User: The target is Rotatin from Astrocoeniina.

Target sequence: MDDGINANGKRGKILSPAANCSFAVQPFIKKLGHEVEEIRVRALKNILFKLDHKLVCAVDLVHEKQLLINLLKWFNFSNPPLKSEVLRLLQILSKVGSFI

Starting nanobody, numbered sequentially: QVQLVESGGGLVQAGGSLRLSCGASGTIFRFDIMGWYRQASGKQRELVASIDSDGDTNYADSVKGRFTISRDNAKNTVYLQMNSLKPEDTAVYYCKAIREYGDSYSVYWGQGTQVTVSS

Predicted complex (target, then binder):
């Protein structure tokens, strides 16, 4: 397990990237499971944009259970869009995790 | 009483172009996401393209490079420019709009417009 980097309410640290990273993406992680397809798509693209521009850290995301759950649920929807982007996100996460 | 009204559908030869429009009536609030779905006979409705209020777009793989979605936020209107049309693009095209407020949302659908592409 990585460090559970969520800051103690974010107050104590100057700008802990790990704590800020995890907290900053939590709304998007939840929206990956949203019932409205366009909201799921927007959440996915936001997470990928932040990872691509190093605004969030993949090591802080790799152990978020809800992220994995919602990415797996993506393939359970009928005719889901952006399958290659979901696979790309899983690939990014797999590079920093030990496949735990 | 929000109503989405599609226009621009019709019959076109393969290789041709059509431009779909979808405007809202009944209420003047801005939608957060607008887009187009299509449903061919006997198939499930599928996302064709969507665009959010920041202008971020998404396209189905089958239409990338041929279709362009755009919106006019002031008019609360979304457009779909369809170029290089193929017979497999034949479907009823539905406008969809989403309004978000807090943790809530509303989904609106148009009644659909037929697009038929003949070979």
């Amino acid at each position: 397990m990585d460090d559970g980097i969520n800051a103690n309410g974010k107050r104590g640290k100057i700008l802990s990237p790990a704590a800020n990273c995890s907290f900053a993406v939590q709304p998007f992680i939840k929206k990956l499971g949203h019932e409205v397809e366009e909201i799921r798509v927007r959440a996915l693209k936001n997470i990928l944009f932040k990872l691509d521009h190093k605004l969030v850290c993949a090591v802080d995301l790799v152990h978020e259970k809800q992220l994995l759950i919602n990415l797996l649920k993506w393939f359970n929807f009928s005719n889901p869009p952006l399958k290659s982007e979901v696979l790309r996100l899983l690939q990014i996460l797999s590079k920093v995790g030990s496949f735990i | 009483q929000v109503q989405l009204v599609e226009s621009g559908g019709g019959l076109v030869q393969a290789g041709g172009s059509l431009r779909l429009s979808c405007g809202a009536s009944g209420t003047i609030f801005r939608f957060d996401i607008m887009g187009w779905y299509r449903q061919a006979s006997g198939k499930q409705r599928e996302l064709v393209a969507s665009i959010d209020s920041d202008g971020d777009t998404n396209y189905a793989d089958s239409v990338k490079g041929r279709f362009t979605i755009s919106r006019d936020n002031a008019k609360n209107t979304v457009y779909l420019q369809m170029n290089s049309l193929k017979p497999e693009d034949t479907a009823v095209y539905y406008c969809k709009a989403i309004r978000e407020y807090g943790d809530s949302y509303s989904v609106y659908w148009g009644q659909g417009t037929q697009v038929t592409v003949s070979s």

Reply: All structures and binding outcomes here are computed, not measured.

User: Step 1 makes N58F in CDR2 and I98Y in CDR3. N58 rests against the target's V41, and I98 against its V36 and E38. What happens?

Reply: Predicted binding is reduced, and no reliable pose emerges. Either ring might crowd the interface, but the pairing hides which. The starting design remains the current lead.

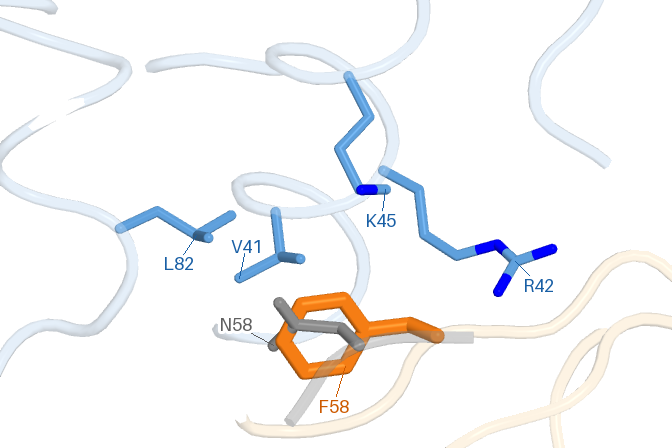
N58F near target V41, R42, K45 and L82, with the old side chain gray, the new one orange and target residues blue. Here and below, any dashes link polar atoms that lie close in one sampled model; the text goes by what most predictions agree on, which may be fewer bonds.

User: Step 2 tries D52Y and K96N. D52 in CDR2 grazes target R42, while K96 in CDR3 forms a salt bridge with target E38.

Reply: This is a much poorer predicted binder, with no dependable pose. Short, neutral asparagine cannot replace the salt bridge, a plausible cause, though the bulky tyrosine may contribute.

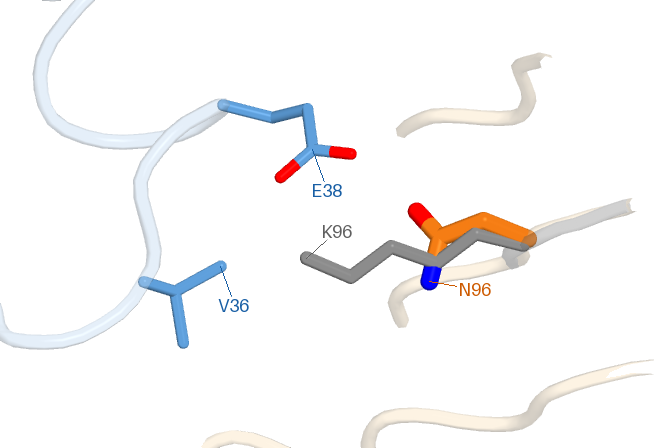
K96N overlaid on the earlier pose, with target V36 and E38.

User: Step 3 changes CDR3 with Y105E and V107M. Y105 lies against target H34, E35 and V36 and hydrogen-bonds to E35. V107 just brushes V36.

Reply: Predicted affinity is far lower, and the binder's placement is uncertain. Glutamate removes the ring and may repel target E35, although methionine's share is unknown.

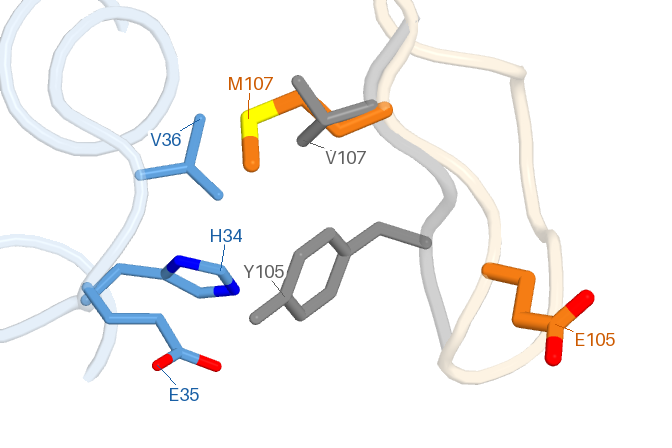
Y105E and V107M overlaid on the earlier pose, with target H34, E35 and V36.

User: Step 4 pairs V107M with E100G. E100, also in CDR3, touches target I39 and forms a salt bridge with R42.

Reply: The pair is predicted to impair binding and gives no trustworthy pose. Glycine might loosen the loop, or methionine might fit badly.

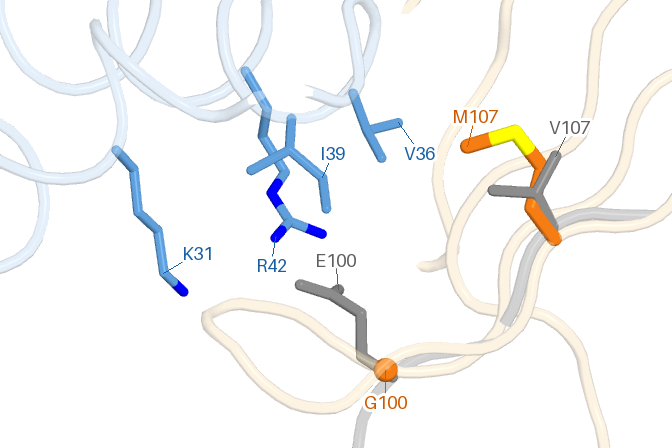
E100G and V107M overlaid on the earlier pose, with target K31, V36, I39 and R42.

User: Step 5 is D56W alone. D56, in CDR2, has no lasting contact with the target.

Reply: Predicted binding is essentially unchanged, so the current lead stays. Tryptophan reaches target K45, N46 and F49, and binder D52 gains a salt bridge to R42. However, the framework loses contacts with target E37 and S78, which may cancel the gains.

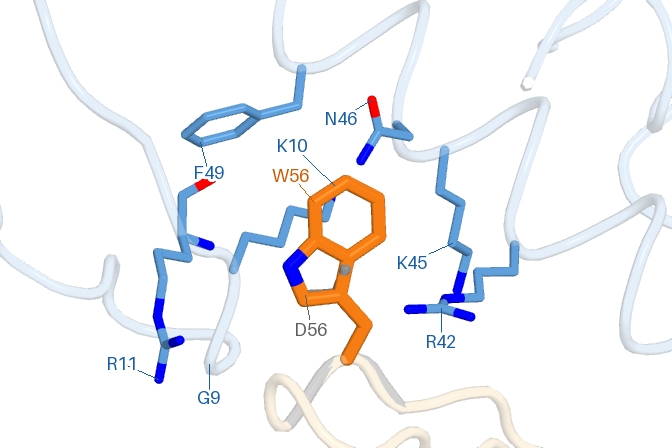
D56W near target R42, K45, N46 and F49, with the old binder overlaid on the new pose.

User: Step 6 combines S50T, I98Q and Y105F. S50 in CDR2 skims target E38, I98 meets V36 and E38, and Y105 covers H34 through V36.

Reply: These mutations are predicted to diminish binding sharply, leaving the pose unresolved. A polar residue at 98 or the missing hydroxyl at 105 could be responsible, but nothing is isolated.

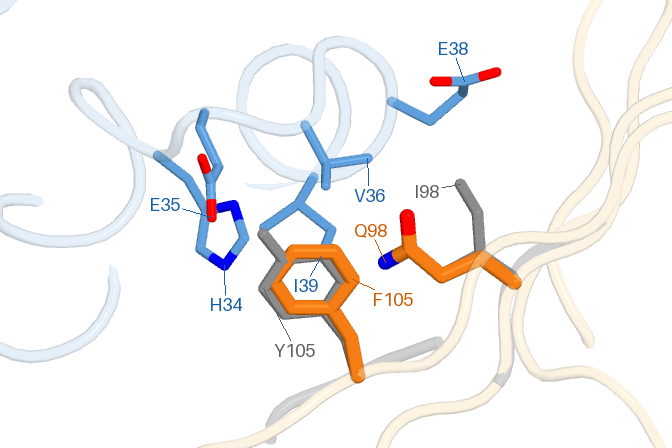
Y105F and I98Q overlaid on the earlier pose, with target H34, E35, V36 and E38.

User: Step 7 brings I33V and D52T. I33 in CDR1 presses on target E38, and D52 lightly touches R42.

Reply: Predicted binding is greatly reduced, without a credible pose. Valine may cover E38 less well, and branched threonine may suit the space beside R42 poorly.

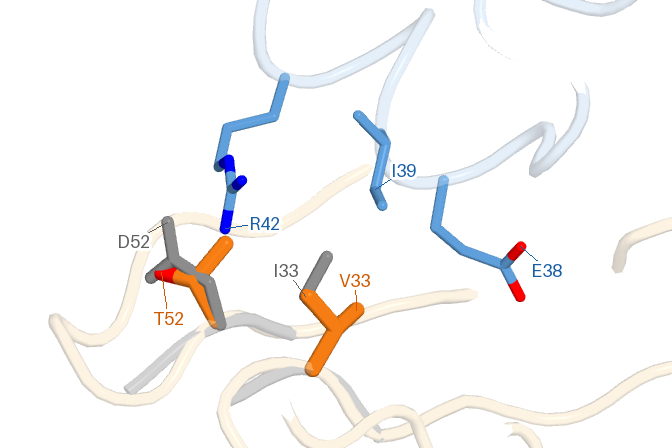
I33V and D52T overlaid on the earlier pose, with target E38, I39 and R42.

User: What about step 8, with I33N, E100I and Y105T? The original residues contact target E38, I39 and R42, and H34 through V36, respectively.

Reply: The result is a far poorer predicted binder with no settled placement. Losing a hydrophobic side chain, a charge and a ring together probably strips away too much of the interface.

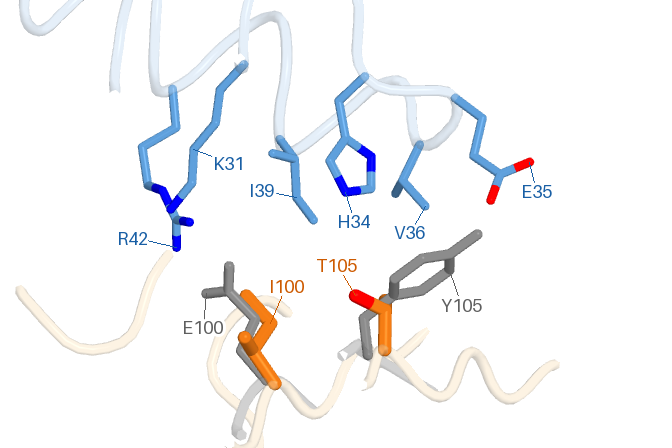
Y105T and E100I overlaid on the earlier pose, with target H34, E35, V36, I39 and R42.

User: Step 9 makes Y105F and V107P, where Y105 hydrogen-bonds to target E35 and V107 grazes V36.

Reply: Predicted affinity is much lower, and the pose is unreliable. Phenylalanine cannot make that hydrogen bond, and proline may distort the base of CDR3.

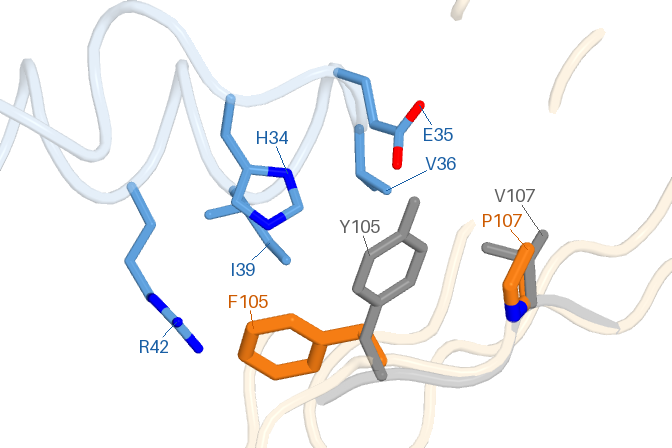
Y105F and V107P overlaid on the earlier pose, with target H34, E35 and V36.

User: Step 10 joins Y105F to N58Q, changing the residues beside target E35 and V41, respectively.

Reply: Predicted binding is strongly reduced, again with no convincing pose. Y105F now recurs with three different sets of partners, which suggests the hydroxyl matters without proving it.

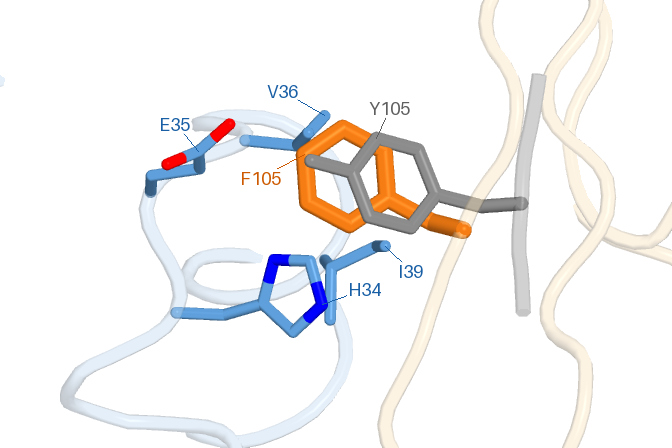
Y105F with target H34, E35, V36 and I39.

User: Step 11 tries T57I and V107Q. The backbone of T57, in CDR2, hydrogen-bonds to target K45, and V107 is at the edge of V36.

Reply: Predicted binding is improved, and this becomes the current lead. I57 keeps the backbone bond, and Q107 still only brushes V36. Elsewhere, binder E100 and D103 gain salt bridges to target K31 and K30, while some contacts with V36, E37 and P81 disappear. The mutated residues' own contacts don't explain the gain.

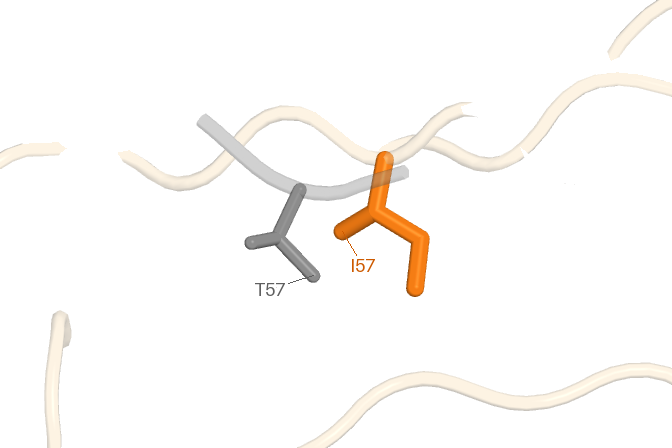
T57I, with no target residue close enough to draw.

User: Step 12 adds I98F and Y105F. I98 now rests on target E38, and Y105 still lies along H34 through V36.

Reply: The pair is predicted to impair binding severely, and no firm pose is found. Y105F is again suspect, though a ring at 98 may also be too large, echoing step 1.

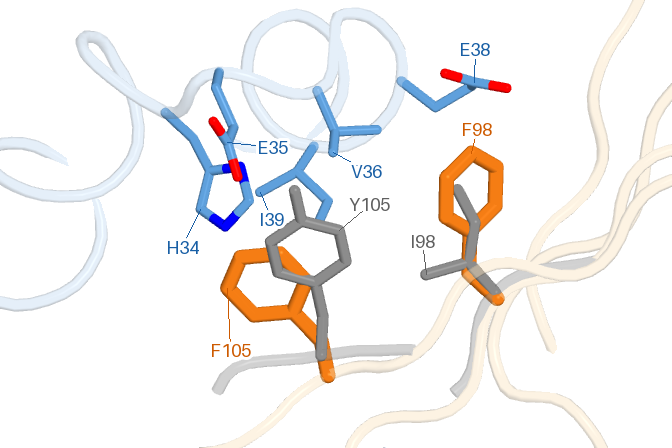
Y105F and I98F overlaid on the earlier pose, with target H34, E35, V36 and E38.

User: Step 13 is N58Y alone, at the residue touching target V41.

Reply: It is predicted to boost binding and becomes the current lead. Tyrosine spans target V41, P81 and L82, likely burying more of this hydrophobic patch than asparagine can. Binder Y37 regains a hydrogen bond to target E37, while the K30 salt bridge goes. In hindsight, step 1's loss may owe more to I98Y than to a ring at 58.

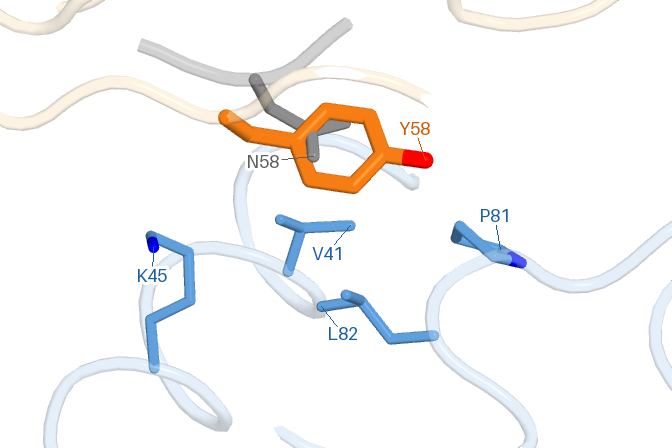
N58Y with target V41, K45, P81 and L82.

User: Step 14 combines D56W and I98V. D56 now skims target R42, K45 and N46, and I98 contacts V36 and E38.

Reply: This is a better predicted binder, and both mutations join the current lead. W56 lies against target R42, K45, N46 and F49, while V98 retains only V36. Binder D52 gains a salt bridge to R42, though I57 loses its backbone bond. Tryptophan alone made no predicted difference in step 5, so any benefit probably depends on valine or the intervening mutations.

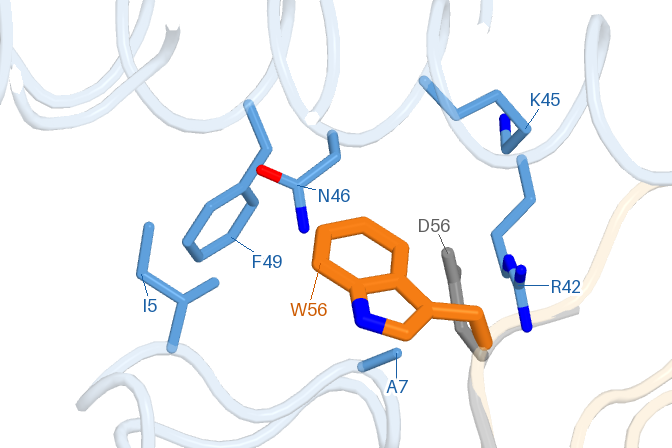
D56W near target R42, K45, N46 and F49, with the old binder overlaid on the new pose.

User: Step 15 makes D54N, G55I and K96N. The two CDR2 residues have no stable target contact, while K96 pairs with target E38.

Reply: Predicted affinity is far lower. N54 and I55 stay clear of the target, N96 hardly reaches E38, and V98 loses target V36. As in step 2, the missing salt bridge is the likeliest cause, although replacing glycine could also strain CDR2.

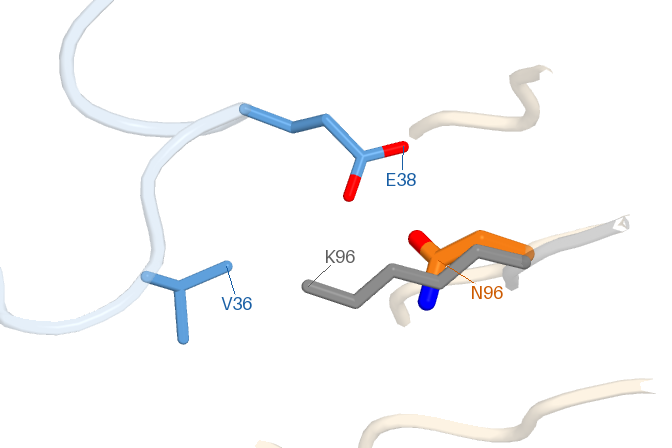
K96N with target V36 and E38.

User: Step 16 tries D52Q, S53N and E100H. D52 has a salt bridge to target R42, and S53 makes no steady contact. E100 bridges to target K31 and R42 and touches I39.

Reply: Predicted affinity is higher, making this the current lead. The pose shifts: Q52 hydrogen-bonds to target R42, while N53 and H100 make no lasting contact. Binder D54 takes over the salt bridge to R42, and Q44 gains a backbone hydrogen bond to target N79. W56 loses N46 and F49, and binder K64 approaches the like-charged target K45. The rearrangement may explain the gain, though no single mutation can be credited. Evidently E100's salt bridges are replaceable.

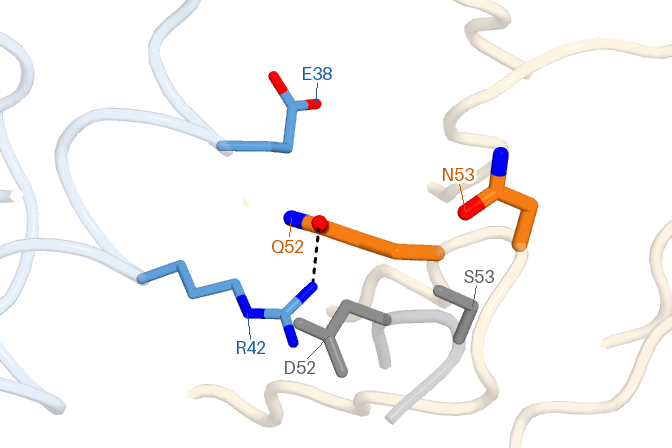
D52Q and S53N with target E38 and R42.

User: Which design is best overall?

Reply: The step 16 design, a far better predicted binder than the start, with a confidently modelled interface. It carries D52Q, S53N, D56W, T57I, N58Y, I98V, E100H and V107Q.

Final sequence: QVQLVESGGGLVQAGGSLRLSCGASGTIFRFDIMGWYRQASGKQRELVASIQNDGWIYYADSVKGRFTISRDNAKNTVYLQMNSLKPEDTAVYYCKAVRHYGDSYSQYWGQGTQVTVSS

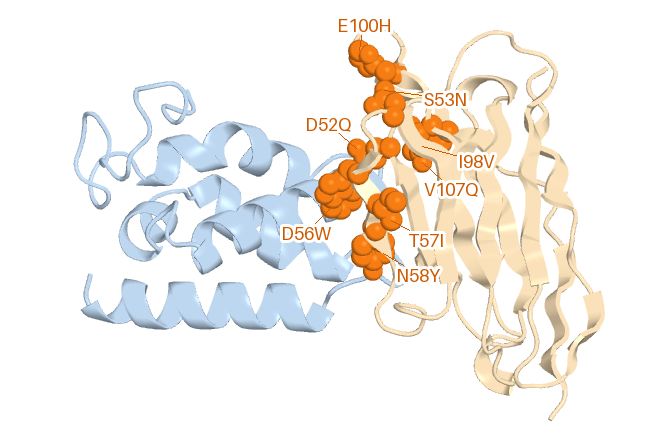
The final complex, with the target pale blue, the binder pale orange and mutated side chains as orange spheres.

User: What does this target want from a binder?

Reply: The predictions favor surrounding target E38 with a positive charge at binder K96, a hydrogen-bonding ring at Y37, and hydrophobic side chains at I33 and L47. Target V36 suits a compact aliphatic residue at binder 98, with tyrosine at 105 covering H34, V36 and I39. Tyrosine at binder 58, against target V41 and L82, is the only mutation predicted to help on its own.

Target R42 favors polar or acidic partners, here Q52 and D54, with W56 lying along R42 and K45. Binder framework residues Q44 and R45 add hydrogen bonds at the target's S78–N79 loop.

The predictions argue against removing the charge at binder 96, putting rings or glutamine at 98, shrinking I33, or replacing Y105, even with phenylalanine. Each of those warnings rests on combined mutations, so it remains an inference.